# Building a Binder Surface Against an AhpC/TSA Family Protein

## The starting interface

The target is an AhpC/TSA family protein from Flavobacteriales, possibly one domain of it. This family includes enzymes that use cysteine thiols to reduce peroxides.

Target sequence: MMKGFHIYLILISVCLACTNQAPENISVKNYPITDTIPIYDFEDLEPLLYTNSDTTYMVNFWAMWCAPCVKELPYFVEYAKSNRNQKTKVIYISLDFPKDIDSKIKPFLKRKNITSKVILLDDPDSNYWIDEIDPNWSGAIPFTIVFNKEKREYFERSFESLQDLENTIHKHFNTN

The binder is a minibinder of 63 residues.

Starting design: MEKRYKIKRFENDEARPLKIIKFYKDSNVDPPSNSGVIGVRIFPADVSDEELEKMAEEMQKEL

Structure prediction before any mutation:
Amino acid sequence: MMKGFHIYLILISVCLACTNQAPENISVKNYPITDTIPIYDFEDLEPLLYTNSDTTYMVNFWAMWCAPCVKELPYFVEYAKSNRNQKTKVIYISLDFPKDIDSKIKPFLKRKNITSKVILLDDPDSNYWIDEIDPNWSGAIPFTIVFNKEKREYFERSFESLQDLENTIHKHFNTN
Amino acid sequence: MEKRYKIKRFENDEARPLKIIKFYKDSNVDPPSNSGVIGVRIFPADVSDEELEKMAEEMQKEL
Repeated sequence: MMKGFHIYLILISVCLACTNQAPENISVKNYPITDTIPIYDFEDLEPLLYTNSDTTYMVNFWAMWCAPCVKELPYFVEYAKSNRNQKTKVIYISLDFPKDIDSKIKPFLKRKNITSKVILLDDPDSNYWIDEIDPNWSGAIPFTIVFNKEKREYFERSFESLQDLENTIHKHFNTN
Repeated sequence: MEKRYKIKRFENDEARPLKIIKFYKDSNVDPPSNSGVIGVRIFPADVSDEELEKMAEEMQKEL
């Protein structure tokens, strides 16, 4: 494997330098800063809803037109910043319209200091993909999926505070 | 015996592809039927599809 690592000034000649070959390029854990918002259909989105890792993912379905979604966003932002001992990553799935990406969504994300991954879901077959995600889901937002390789929980509600969010996650995913 | 499951392979990370088995409440004829997901099992991508099919056939009997 003799490419990609040139960028990091990694010497090619010694494949035996296992301690230097992997961590920084992959473990930078690239939930990129969102100067680009990809547009996915459900086929593109579905793989992001599952993991075989110990990382806990929080996938939040929201939209700017959803007042309770917007109200709770600061709690997710603060949770992601303050919970550094828990390997948690947040992915935001916007149900806003693609035409609004540059004029409305990106300025909104900047004002709210949202730097985690944001994807716009644009798939007209909503009855299908709602049922494929969770048949108990009414399709209403906010809706949050929290999962790692061993556990998976669905929350069709807004969180009322950072404490509510923390208590809920700790109940299901943190063992002391 | 009609299948109530689908096997999917995902390439969601460059280093860690995976496979899943989705189990459905009703027989899997084609979406969008009255199928509702009632279970998911996650496997390393190196488990063969033949092994997954055998496991899925047994697991659906218990769901």

Every structure and binding outcome described here was computed; none was measured at the bench.

In the starting model, three binder strands and their loops covered a mixed surface. On strand 1, K8 paired with the target acids E46 and E132, F10 lay against E46, P47 and Y50, and the side chain of N12 hydrogen-bonded to the backbone of P47 and Y50. On strand 2, L18 and I20 met Y50, K22 bridged E46 and E132, and Y24 hydrogen-bonded to E132. P32 and V37, in a loop, touched Y128 and E132, while V40 and I42 on strand 3 added nonpolar contact with Y50.

Each variant below carried a pair of changes and was compared with the baseline, meaning the best design up to that point.

## The acidic patch and the first strand

The first variant combined E14L, in a loop, with K22E, on strand 2. Modeling suggested that, upon these changes, the binder lost a great deal of affinity for the target, so the starting design remained the baseline. K22 had bridged E46 and E132 and rested on Y50, whereas E14 had no steady target contact. The variant gave no dependable pose, but a glutamate at 22 would probably be repelled by those two target acids.

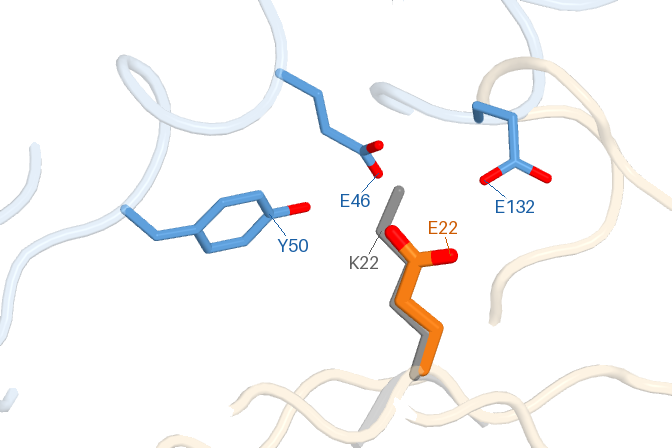
K22E laid onto the earlier design's pose, with the old side chain in gray, the new one in orange and target residues E46, Y50 and E132 in blue. These views use one predicted model apiece and draw its polar contacts as dashes; the description keeps to bonds found in a majority of the models.

The next variant paired F10T on strand 1 with Y24R on strand 2. Bottom line on F10T with Y24R: much poorer predicted binding, and the baseline stood. F10 had covered E46, P47 and Y50, while Y24 had contacted E132. No reliable placement emerged to show what replaced them. Threonine is smaller than phenylalanine and not aromatic, so lost coverage at position 10 is a plausible contributor.

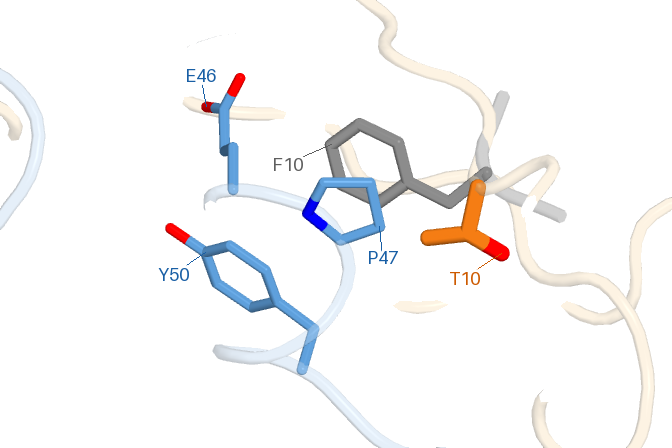
F10T laid onto the earlier design's pose, near target residues E46, P47 and Y50.

F10H was then tried with Y24L. Taken together, the two changes appeared, in the model, to disfavor binding strongly, and the baseline was kept. Histidine retains an aromatic ring but is more polar than phenylalanine, and leucine cannot make the hydrogen bond that Y24 made to E132. Either loss might matter; with the pose unresolved, the two could not be separated.

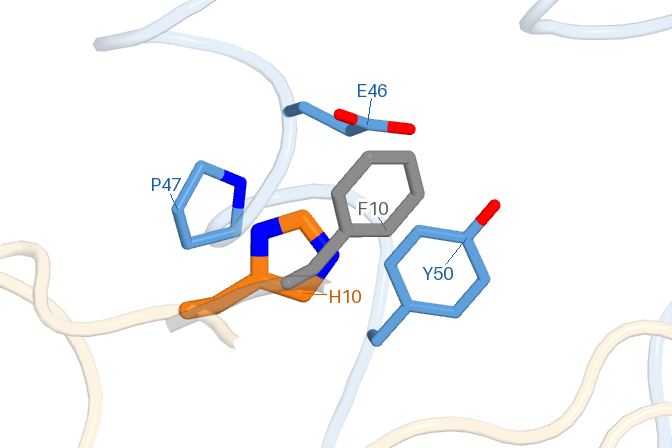
F10H beside target residues E46, P47 and Y50.

## Around Y50 and the Y128 loop

L18I, on strand 2, came with S33Y, in a loop. The predicted effect on binding, judged against the baseline, was an improvement, and both changes were carried forward. I18 kept contact with Y50 and N52 but gave up T51. Y33 only grazed Y128, where S33 had made no steady contact. The pose also moved: N34 now packed on Y128 and hydrogen-bonded to its backbone and to E132, while P32 left Y128. The gains around N34 may explain the result, though neither change can be credited alone.

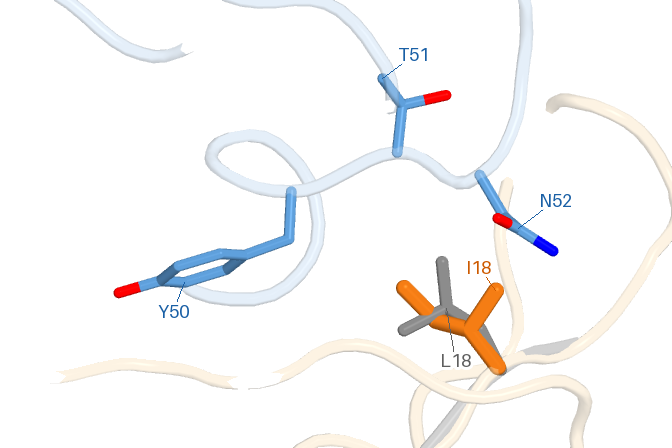
L18I at target residues Y50, T51 and N52.

The variant with K22M and Y33F was predicted to lose much of its affinity for the target, and it was not adopted. K22 had bridged E46 and E132 and hydrogen-bonded to Y50; M22 touched only E132. F33 lost the slight contact with Y128, N34 lost its bond to the Y128 backbone, and V37 lost a backbone-to-backbone bond with D131. Methionine has no charge to offer the acids, a likely part of the cost.

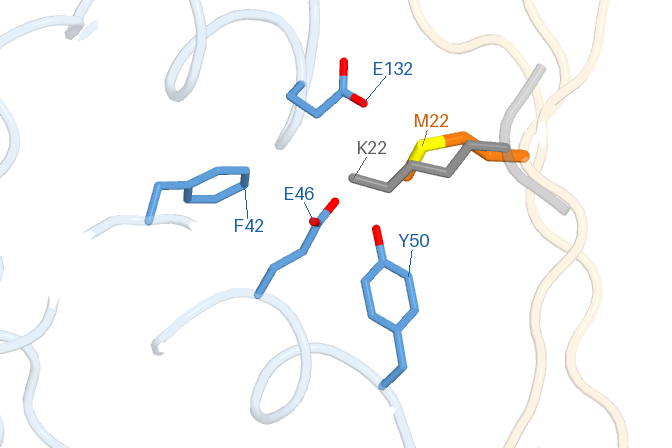
K22M near target residues F42, E46, Y50 and E132.

F10P and E14N were introduced together. Modeling suggested that, upon these changes, the binder lost affinity for the target by a wide margin, leaving the baseline in place. F10 had still been covering E46, P47 and Y50, and E14 had still lacked a steady partner. The new pose could not be trusted, but proline brings no aromatic ring to position 10 and can disturb a strand.

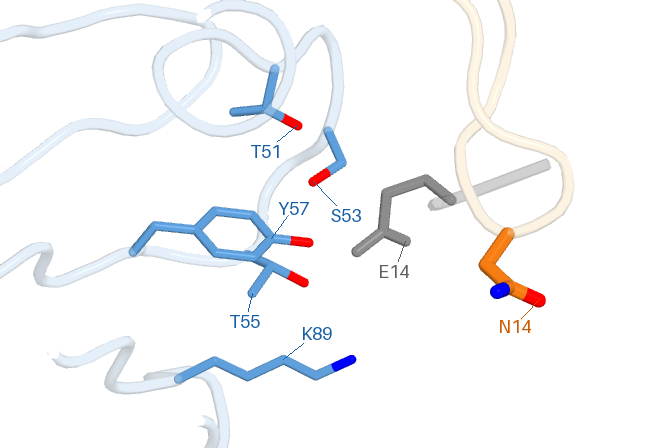
E14N laid onto the earlier design's pose, near target residues T51, S53, T55, Y57 and K89.

## Between Y57 and the D131–E132 helix

Next came E14V with N34K. Bottom line on E14V with N34K: poorer predicted binding, and the baseline was retained. V14 gained a contact with Y57, but K34 merely brushed D131, where N34 had engaged Y128, D131 and E132. P31 and V37 also lost contacts with Y128 and D131. Lysine's positive charge did not make up for N34's contacts in the model, which may account for the drop.

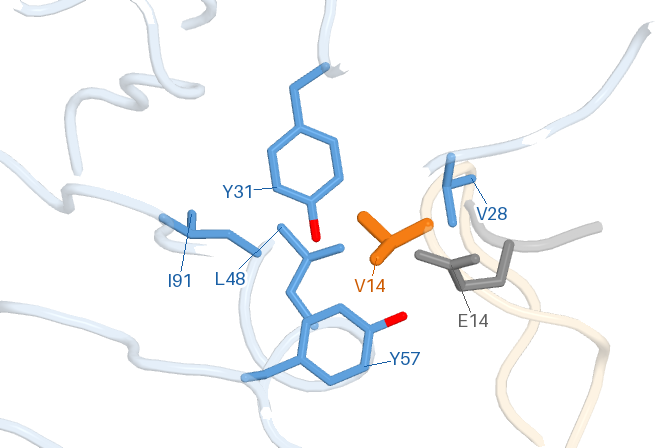
E14V with the old binder laid onto the new pose, near target residues V28, Y31, L48, Y57 and I91.

Y33D was tested with V40I, on strand 3. Taken together, these changes appeared, in the model, to disfavor binding strongly, so neither was kept. I40 preserved the contact with Y50. D33 had no steady contact, and N34 lost both its packing on Y128 and its bond to that residue's backbone; V37's bond with D131 went too. A new negative charge near D131 and E132 may have been unfavorable.

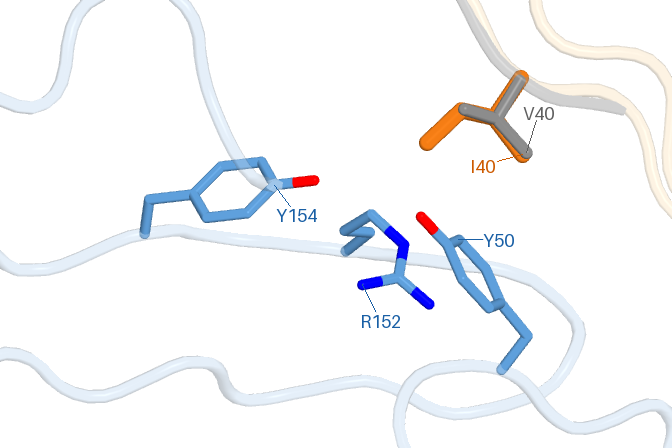
V40I with the old binder laid onto the new pose, near target residues Y50, R152 and Y154.

The following variant joined K8I to I18L, the latter restoring the starting residue. Its predicted effect on binding, judged against the baseline, was a large reduction, and the baseline did not change. I8 lost the salt bridge with E46 and kept only a faint contact. L18 regained T51 but gave up Y50, and N34 lost its bond to the Y128 backbone. Removing lysine's charge beside an acid offers one likely reason.

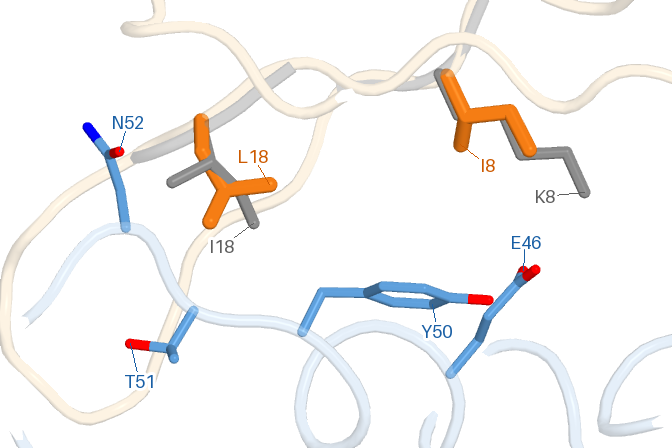
K8I and I18L with the old binder laid onto the new pose, near target residues E46, Y50, T51 and N52.

A15N and I20V, both on strand 2, were tried next. This variant was predicted to gain affinity for the target, and it became the new baseline. N15 made light contact with T51, S53 and Y57, where A15 had made none that lasted. V20 still packed on Y50. I18 and I42 both gained T51, although K22 lost its bond to the E132 backbone. Asparagine's polarity suits threonine and serine neighbors, but the pair's effects were not separated.

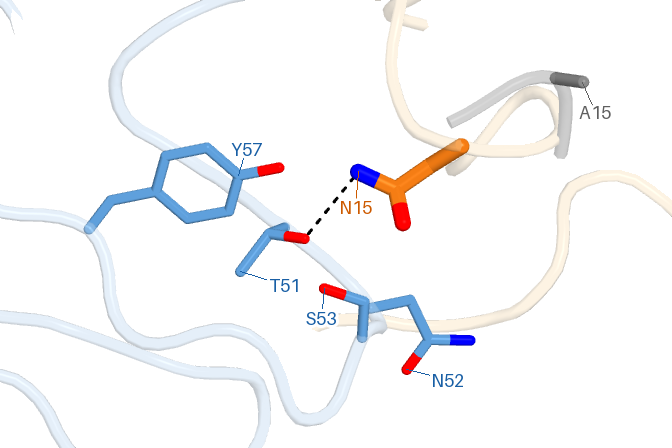
A15N beside target residues T51, N52, S53 and Y57.

## From the P135 corner to N52

F10N was combined with K25E, in a loop. Modeling suggested that, upon these changes, the binder lost much of its affinity for the target, so the baseline stood. F10 had covered E46, P47 and Y50, and K25 had packed on P135. Without a credible pose, the new contacts are unknown. Asparagine is small and polar, probably a poor substitute for a broad aromatic ring.

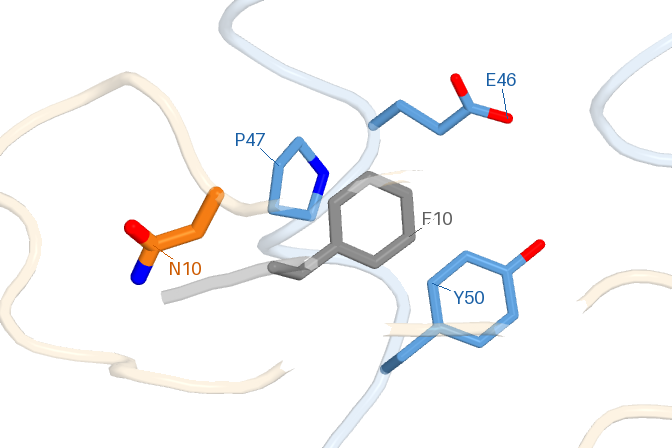
F10N near target residues E46, P47 and Y50.

P31E, in a loop, accompanied P44A on strand 3. Bottom line on P31E with P44A: poorer predicted binding, with no change to the baseline. E31 lost P31's contact with Y128, while A44 kept the same faint touch on N52. Elsewhere, K8 lost its salt bridge with E132 and K22 its contacts with Y50. Adding a negative charge near the acidic helix may have contributed.

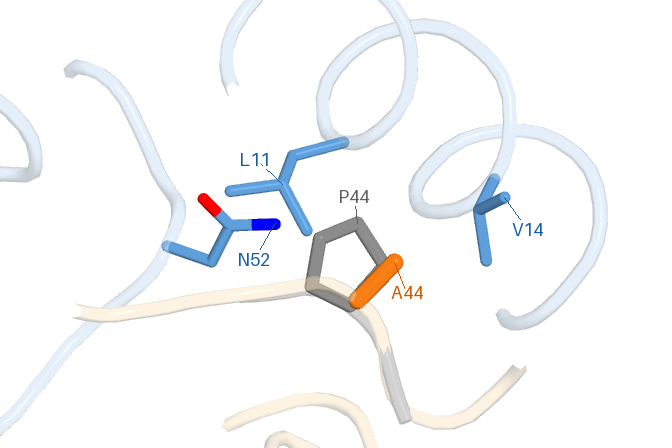
P44A with the old binder laid onto the new pose, near target residues L11, V14 and N52.

N15R and I42F followed as a pair. Taken together, they appeared, in the model, to disfavor binding strongly, and neither was adopted. N15 had lightly touched T51, S53 and Y57; I42 had packed on Y50, T51 and N52. Both replacements are larger, so crowding is possible, but the unresolved pose left this untested.

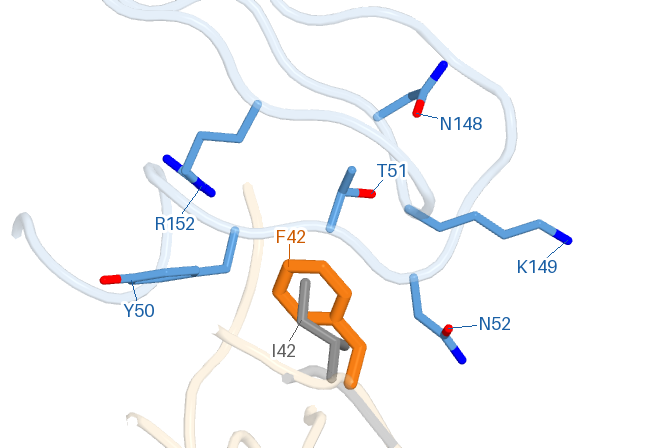
I42F near target residues Y50, T51, N52, N148, K149 and R152.

S35P, in a loop, was paired with I42V. The predicted effect on binding, judged against the baseline, was an improvement, and both changes were carried forward. The contacts do not explain it: residue 35 made no steady contact before or after, V42 kept only N52, I18 lost T51 and P31 lost Y128.

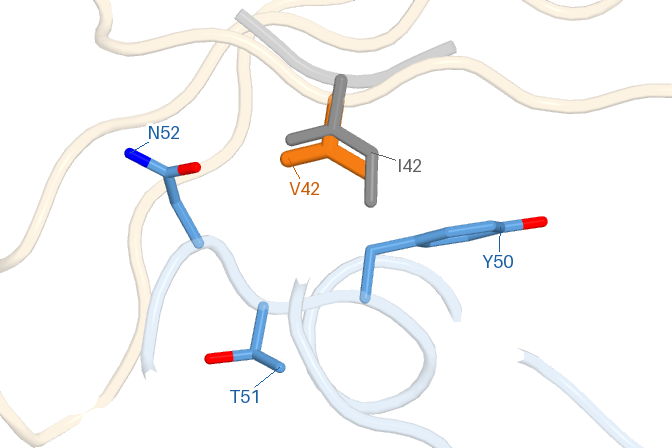
I42V at target residues Y50, T51 and N52.

The next variant joined K8S to V42I, which restored the earlier isoleucine. It was predicted to lose affinity for the target, and the baseline was unchanged. I42 regained Y50 and T51, and E14 came to pack on Y57, yet S8 had no steady contact where K8 had bridged E46 and E132. The lost charge pairing is a reasonable explanation.

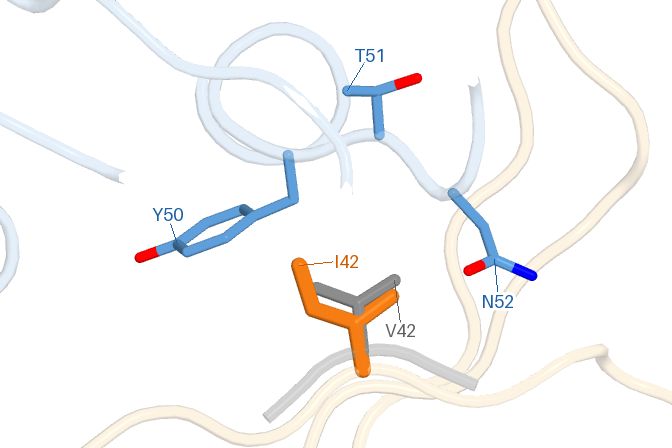
V42I at target residues Y50, T51 and N52.

## The turn between the first two strands

E11I, on strand 1, was tried with E62D, in the helix. Modeling suggested that, upon these changes, the binder gained affinity for the target, and this variant became the baseline. I11 touched P47 as lightly as E11 had, and residue 62 stayed clear of the target. The gains came from D13, which now packed on L48 and Y57 and hydrogen-bonded to Y57. Why the changes favored these contacts is unclear.

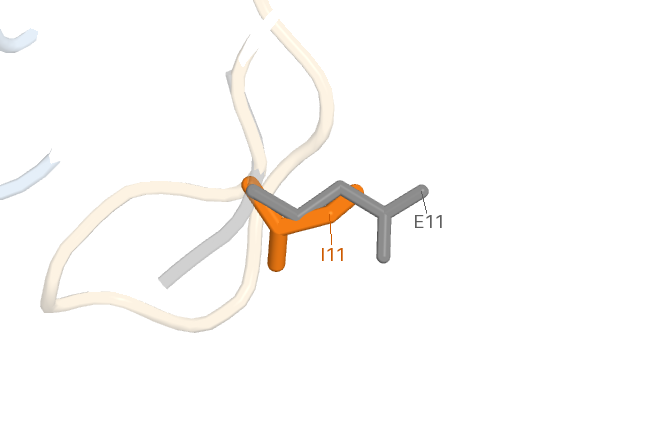
E11I, with no target residue close enough to be drawn.

F10L was then combined with E14P. Bottom line on F10L with E14P: much poorer predicted binding, so the baseline held. L10 still reached E46, P47 and Y50, but without an aromatic ring. By this stage E14 hydrogen-bonded to T51 and S53 and packed on Y57; P14 did none of this, and D13 lost L48 and Y57. Proline's lack of a polar side chain probably contributed.

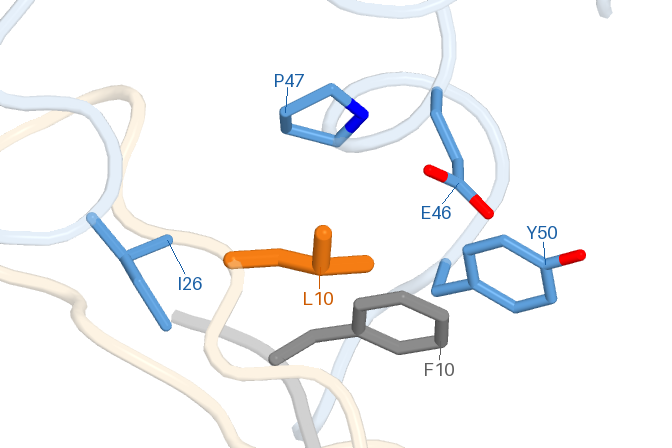
F10L near target residues I26, E46, P47 and Y50.

E14H came with R16K, on strand 2. Taken together, the changes appeared, in the model, to disfavor binding, and the baseline was kept. H14 exchanged E14's contacts with T51, S53 and Y57 for a hydrogen bond to K117. K16 lost R16's slight touch on N52 and S53, and D13 lost Y57. One new bond probably did not repay several lost contacts.

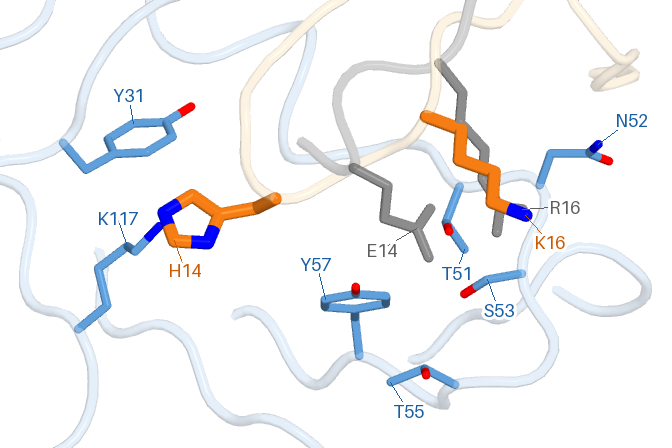
E14H and R16K near target residues Y31, T51, N52, S53, T55, Y57 and K117.

The last variant carried F10Y and Y33I. Its predicted effect on binding, judged against the baseline, was a large reduction, and it was set aside. Y10 kept F10's contacts and added a hydrogen bond to E46, but K8 lost both its packing and its salt bridge there, and K22 lost its bond to Y50. I33 no longer touched Y128. The added hydroxyl may have disturbed the charge pairing around E46.

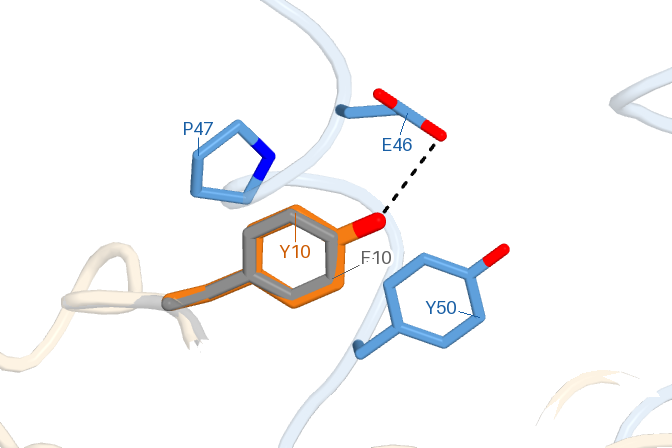
F10Y with the old binder laid onto the new pose, near target residues E46, P47 and Y50.

The best design overall was therefore the variant that introduced E11I and E62D, on top of L18I, S33Y, A15N, I20V, S35P and I42V. It was predicted to bind far better than the starting design.

Final design: MEKRYKIKRFINDENRPIKVIKFYKDSNVDPPYNPGVIGVRVFPADVSDEELEKMAEEMQKDL

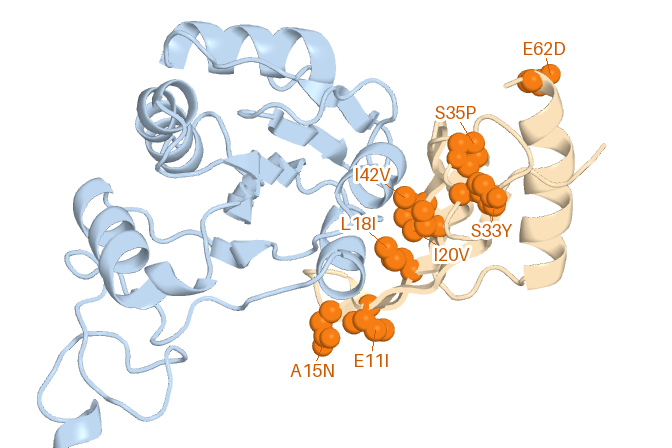
The whole final complex, with the target in pale blue, the binder in pale orange and the side chains that differ from the start as orange spheres.

## What this target wants from a binder

The predictions favor positive charge facing E46 and E132. Lysines at 8 and 22 supplied it, and every replacement tried there ranked lower, always alongside another change. Y24 adds a hydrogen bond to E132; its two replacements also fared badly, but each came with a change at F10.

Position 10 favors phenylalanine against E46, P47 and Y50. Threonine, histidine, proline, asparagine, leucine and tyrosine all ranked far lower, though never tested alone. Around Y50 and N52, the final model uses compact branched side chains: I18, V20, V40 and V42. More contact was not always better there, since V42 touched less than I42 yet arrived with an improvement.

At the turn, acidic D13 and E14 suit the hydroxyls of T51, S53 and Y57, and D13 also pairs with K89 and K117. By the helix, N34 serves Y128, D131 and E132, while tyrosine is favored at 33, with less certainty because its contact is slight.

The predictions advise against negative charge facing E46 and E132, loss of the aromatic ring at 10, and disruption of N34. Because all changes came in pairs, these remain well-supported guesses about single positions, not isolated effects.